Our target was a hydroxylacyl-CoA dehydrogenase from Streptomyces. The site was a set of strands where charged and hydrophobic side chains lay side by side, together with some loop residues, mostly near the start of the chain.

Here is the target sequence: MVQAAAVAPVPVPVSTEVYQRLQHFYARQMQSSDDLDVPAWAGSFTEDGVFATNAFPEPITGRAAIAAHCDRAFAAQAAAGIVRRHVMTMLTAEHAAGDGERIHTRSYVMVLETRRGQKPTIYCSTLCEDVLVPVDGGWQVVRREVRRDDL

The binder was a nanobody, which started from this sequence: AVQLQASGGGFVQPGGSLRLSCAASGFTFSNYTMGWFRQAPGKEREFVSYINKFDGSTYYEDSVKGRFTISRDNSKNTVYLQMNSLRAEDTATYYCAASRFALGLSDGEYYRYWGQGTQVTVSS

Backbone model:
Amino acid sequence: MVQAAAVAPVPVPVSTEVYQRLQHFYARQMQSSDDLDVPAWAGSFTEDGVFATNAFPEPITGRAAIAAHCDRAFAAQAAAGIVRRHVMTMLTAEHAAGDGERIHTRSYVMVLETRRGQKPTIYCSTLCEDVLVPVDGGWQVVRREVRRDDL
Amino acid sequence: AVQLQASGGGFVQPGGSLRLSCAASGFTFSNYTMGWFRQAPGKEREFVSYINKFDGSTYYEDSVKGRFTISRDNSKNTVYLQMNSLRAEDTATYYCAASRFALGLSDGEYYRYWGQGTQVTVSS
């Protein structure tokens, strides 16, 4: 456990170059979810990564647990004939104060949902907050917290 | 600069009460979950309570449930801990902390900002 100083510096926004690379990272990650690609989705989290949401009673801790939950959820989605598209917007990203490698991001994610033969609906509107760490020239999610606005 | 200033500690007899305050600056207070932790000499820092940034839901460590109440006033950028029925084992330095997250915050890992602490001593 790291004890922070009583006064801490204000977080610094990431550079324009890092910001654009983060956009590409998130686009690939959201597309892996929409493609029902469990290994790619779960692999975008650290081994001890956490996925928390007010839609679940408990956070999901660990890449293996995230994969297991997604195996079940994606299978149910495929069986129901549901296509979803995660549309992430309004991304902000800043370096964690006093931690030169961690990045804290915040974004809005809308999920469009379509059943074959029907018009799309907005399934949910969410606020997404992540902590990222650099891994092999990219990033992995240490913790993602998703707030569903309807709950 | 970001700052959390905890105050309100002191000496109190068992069964007594204290109210701690923690004034925040340097960030948008309403976007943060606020928590209290405590650390007794020679012990690890432990979770006491947090209050959710979205709806103000409160969470308590089992030994303080029913005795301590966390609250917040976003207009004053301040979080409070009302401590009643104090016991000798409540003696500790109490730290306020802030997190951008809202869920599962019963340990200190995801709290980014920490106050300097305020001493609470419960003794006859």

Every structure and outcome here was computed, and nothing came from a binding measurement. Residues were numbered sequentially along each chain, without an antibody numbering scheme. Each trial was compared with the working design, meaning the best variant up to that point.

The first trial was R100S, in the nanobody's CDR3. Arg100 formed salt bridges with target Glu94 and Glu129, while lying close to the positive charge of target Arg106. The mutation was predicted to be harmful. The variant could not be placed reliably on the target, but a short, neutral serine would presumably give up both bridges.

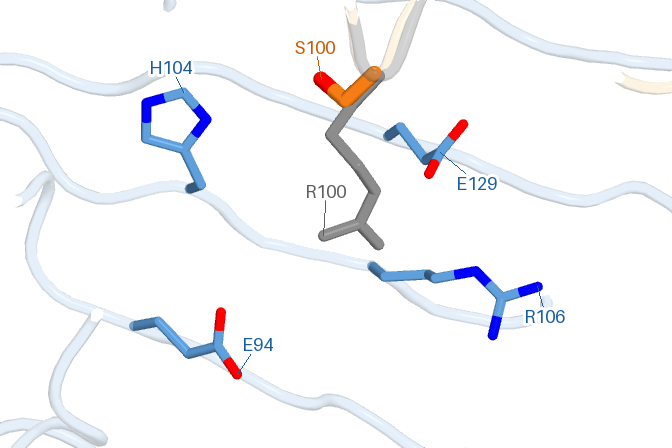
R100S is shown with target Glu94, His104, Arg106 and Glu129, with the old side chain gray, the new one orange and target residues blue. Throughout, dashed lines are the polar contacts of just the one model drawn; some don't hold up in repeat predictions, and the text doesn't count them.

Next came R112D, further along CDR3, where the arginine only grazed target Ala96 and Ala97. This variant ranked higher and became the working design. Asp112 itself merely brushed target His104, but binder Arg100 traded its salt bridges for hydrogen bonds to the backbone of target Thr105 and Asp130. The benefit may therefore have been indirect, arising from how the loop settled.

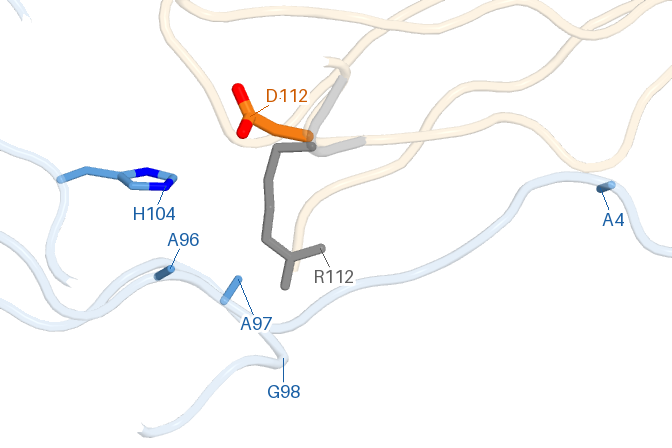
R112D is shown near target Ala96, Ala97 and His104.

R100E then reversed the charge of that same Arg100, which now rested against target His104 while making its backbone bonds. Predicted affinity was far lower, and no dependable pose emerged. Glutamate cannot donate hydrogen bonds as arginine does, and nearby target Glu129 may have repelled it.

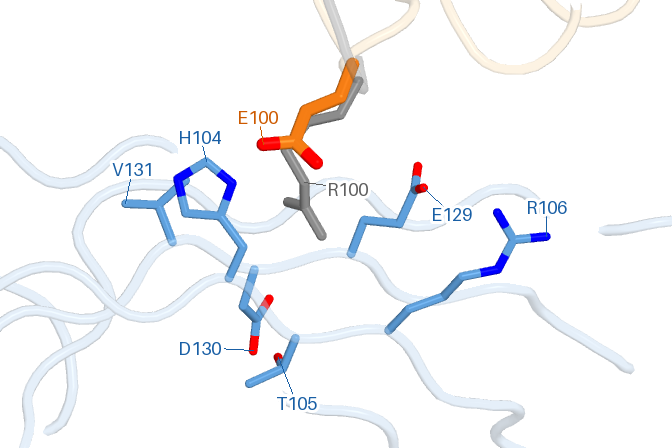
R100E appears among target His104, Thr105, Glu129 and Asp130.

One residue along, F101N changed a ring that lay against target Glu129, Val131, Arg143 and Glu145. The variant was expected to be a much weaker binder. Its placement was uncertain, but small, polar asparagine probably could not cover the valine and the carbon stems of those charged side chains.

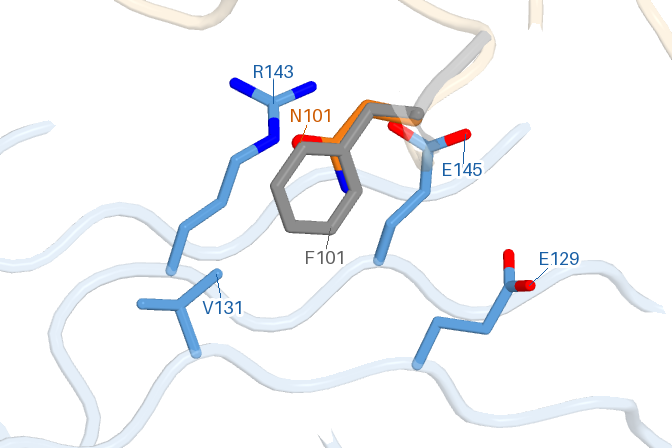
F101N is drawn with target Glu129, Val131, Arg143 and Glu145.

Over in CDR2, F54S replaced a phenylalanine that leaned on target Leu127 and Arg147. The mutation was predicted to destabilize the complex greatly. There was no trustworthy structure to inspect, though serine would offer little of the flat, nonpolar surface that suits both a leucine and the side of an arginine.

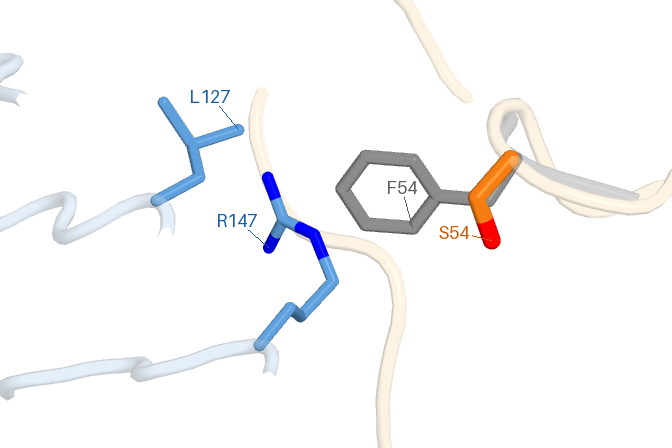
F54S is shown beside target Leu127 and Arg147.

In CDR1, N31R lengthened a residue that scarcely reached target Arg106. Predicted affinity was higher, so the mutation joined R112D in the working design. Arg31 lay against Arg106 despite their like charges. Arginines can stack through their flat ends, and the added contact may have outweighed the repulsion.

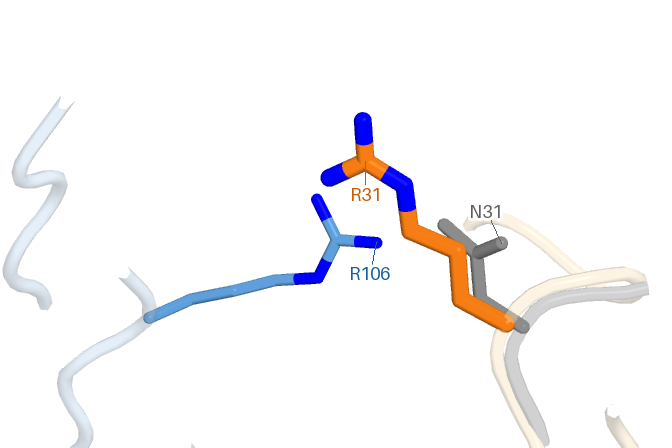
N31R is shown beside target Arg106.

Back in CDR3, R100Q put a neutral amide in place of the arginine that touched target His104 and bonded to the backbone of Thr105 and Asp130. It ranked lower. Glutamine stayed against His104 and formed a hydrogen bond with it, which apparently did not make up for losing the backbone bonds.

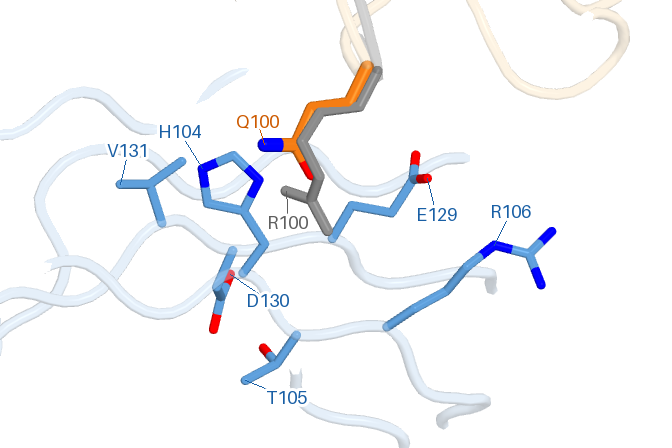
R100Q appears with target His104, Thr105 and Asp130.

F54R brought a positive charge to the CDR2 position whose ring met target Leu127 and Arg147. This was predicted to be very harmful. Arg54 still touched Arg147, but it lost Leu127 and sat near the charges of both target Arg106 and Arg147. Taken with the serine result, that suggested a need for hydrophobic bulk here.

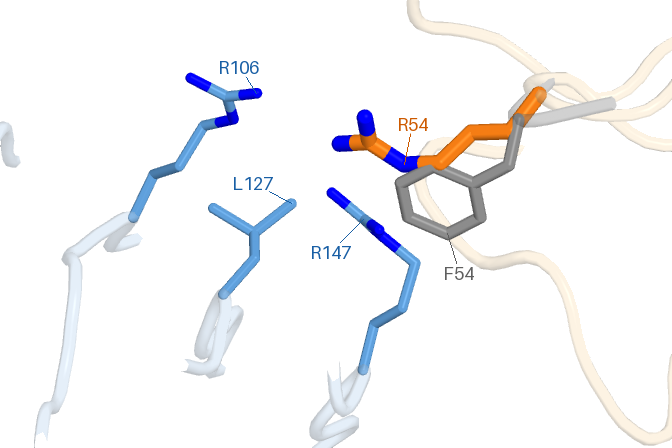
F54R is drawn with target Arg106, Leu127 and Arg147.

With R100L, a hydrophobic side chain replaced the arginine that reached past target His104 to the backbone of Thr105 and Asp130. The variant ranked far lower. Leucine made contact with target His104 and Glu129, but its side chain could form no hydrogen bonds. Simply filling this polar space seemed insufficient.

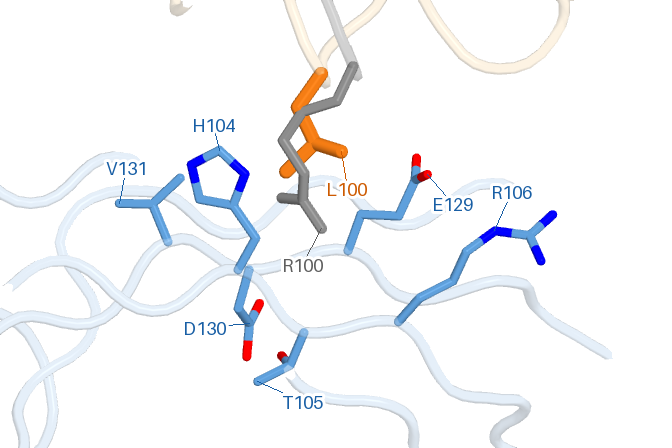
R100L appears among target His104, Thr105, Glu129 and Asp130.

R100S was then tried in the working design carrying Arg31 and Asp112, where Arg100 held the target backbone and touched His104. As in the starting design, predicted affinity was lower. Serine hardly reached target His104 or Glu129, and binder Gln116, in the framework, lost a contact with target Ala6. Serine and glutamine both cost less than leucine or glutamate, perhaps because this spot tolerated neutral polar groups more easily.

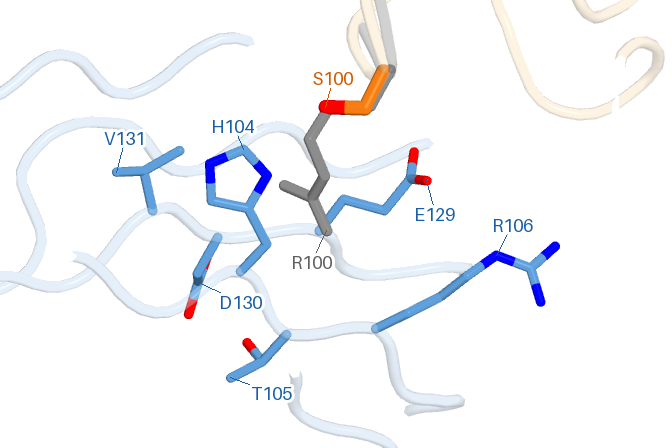
R100S is drawn with target His104, Thr105, Glu129 and Asp130.

In CDR2, K53T shortened the lysine that formed a salt bridge with target Glu129. The mutation was predicted to destabilize the complex severely. Thr53 found no lasting partner, and the effects spread. Binder Arg100 took up a bridge to Glu129 and a bond to target His104, but released the Asp130 backbone. Binder Leu103 gained contact with target Asn54, while binder Phe54 and Gln116 parted from target Leu127 and Ala6, respectively. The lysine probably helped position its neighbours as well as pairing a charge.

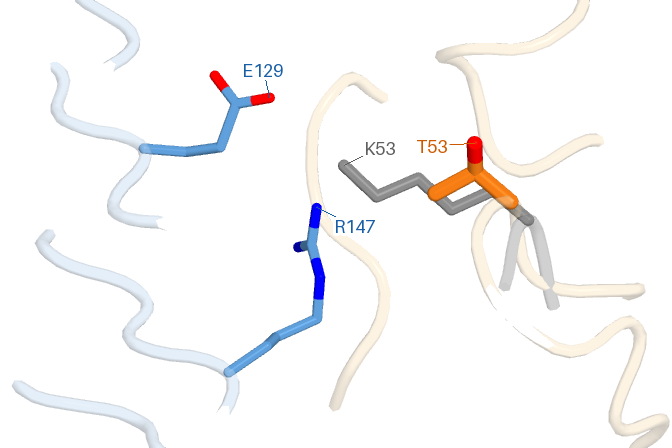
K53T is shown with target Glu129 and Arg147.

F101W enlarged the CDR3 ring seated on target Glu129, Val131, Arg143 and Glu145. This variant was expected to be a weaker binder. Tryptophan kept all those partners and added target Asp130. However, binder Arg100 exchanged its backbone bonds for one to target His104, and binder Gln116 left target Ala6. The larger ring may have gained its contact at the expense of the residue next door.

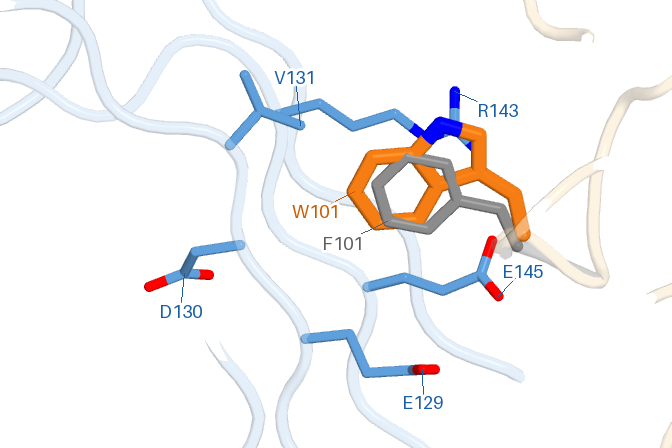
F101W appears with target Glu129, Asp130, Val131, Arg143 and Glu145.

F101R swapped the same phenylalanine, lying between those target glutamates and against Val131 and Arg143, for a positive side chain. It ranked far lower, with no convincing binding pose. Although the glutamates might look like inviting partners for arginine, the substitutions here together pointed to an aromatic ring of about phenylalanine's size.

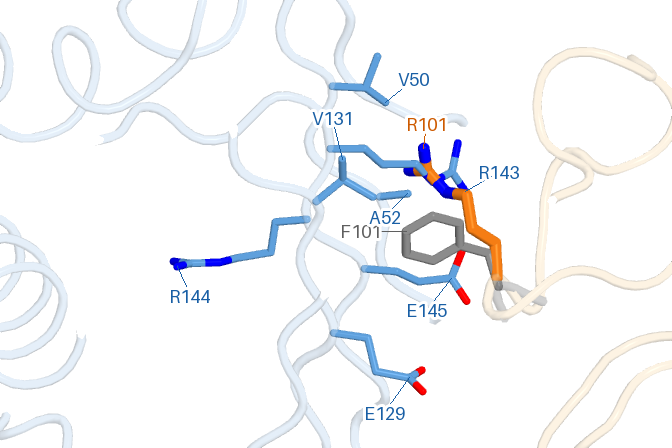
F101R is laid onto the earlier design's pose, near target Glu129, Val131, Arg143 and Glu145.

A102P altered the adjacent CDR3 residue, whose backbone made a hydrogen bond to target Glu145. Predicted affinity was much lower, and the binding geometry was left unresolved. Proline has no backbone amide hydrogen and restricts the chain's shape, so it could have broken the bond or distorted the loop.

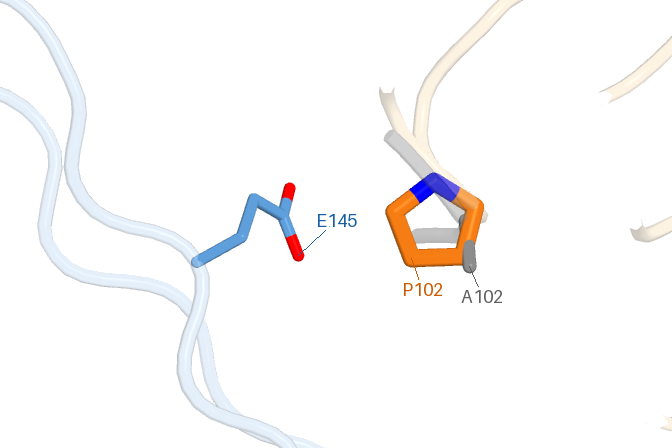
A102P is shown beside target Glu145.

In CDR1, R31Q replaced the arginine lying against target Arg106. The mutation was predicted to be harmful. Glutamine kept the contact and removed the pairing of like charges, so the contacts alone did not explain the result. Arginine may simply have offered a broader surface than either glutamine or asparagine.

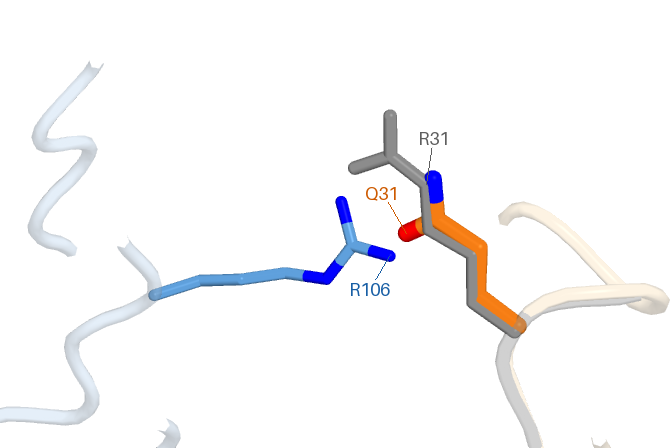
R31Q is shown beside target Arg106.

A102Y added a large ring where the binder's alanine had bonded to target Glu145 through its backbone. The variant ranked lower. Tyr102 preserved that bond, pressed against Glu145 and target Arg147, and made a hydrogen bond to the latter. These extra contacts did not account for the outcome, though fitting the ring may have strained the loop.

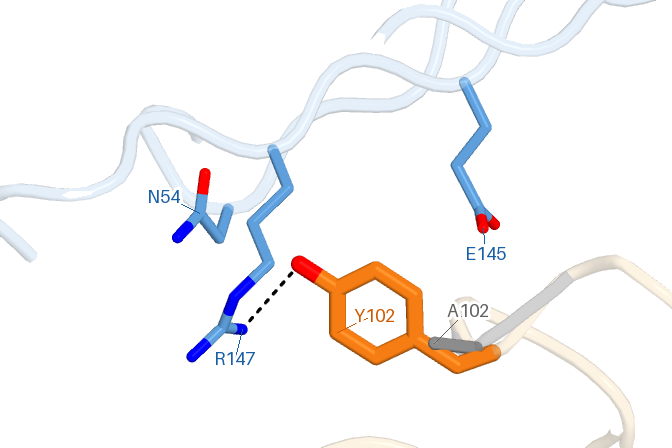
A102Y is drawn with target Asn54, Glu145 and Arg147.

The best design of the series was therefore N31R/R112D. It ranked far higher than the start, and its interface was predicted with moderate confidence.

Here is its sequence: AVQLQASGGGFVQPGGSLRLSCAASGFTFSRYTMGWFRQAPGKEREFVSYINKFDGSTYYEDSVKGRFTISRDNSKNTVYLQMNSLRAEDTATYYCAASRFALGLSDGEYYDYWGQGTQVTVSS

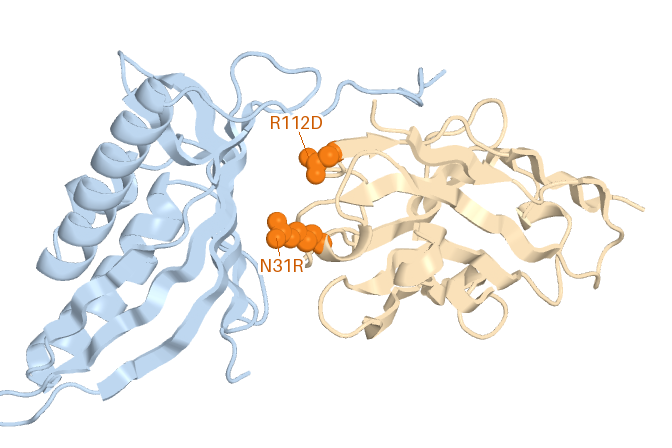
The whole final complex is shown with the target pale blue, the binder pale orange and the N31R/R112D side chains as orange spheres.

So what did this target want from a binder? The predictions favored an interface carried by CDR3 and CDR2. In CDR3, that meant Arg100 reaching the backbone of target Thr105 and Asp130, Phe101 covering the patch around target Val131, and a small Ala102 with its backbone free to bond to target Glu145. In CDR2, it meant a positive Lys53 paired with target Glu129 and a hydrophobic Phe54 against target Leu127 and Arg147. Binder Leu103 and Tyr110 also met the strands, and binder Val2, Gln3, Tyr113 and Gln116 met the target's N-terminal stretch, but none of these was varied.

At the edges, the predictions favored arginine at binder position 31 and aspartate at 112. They argued against replacing Arg100, especially with an acidic or hydrophobic residue, against trading Lys53 for a short neutral one, and against small polar or positive residues in place of either phenylalanine. They also disfavored proline at 102 and larger side chains at 101 or 102, even when those touched more of the target.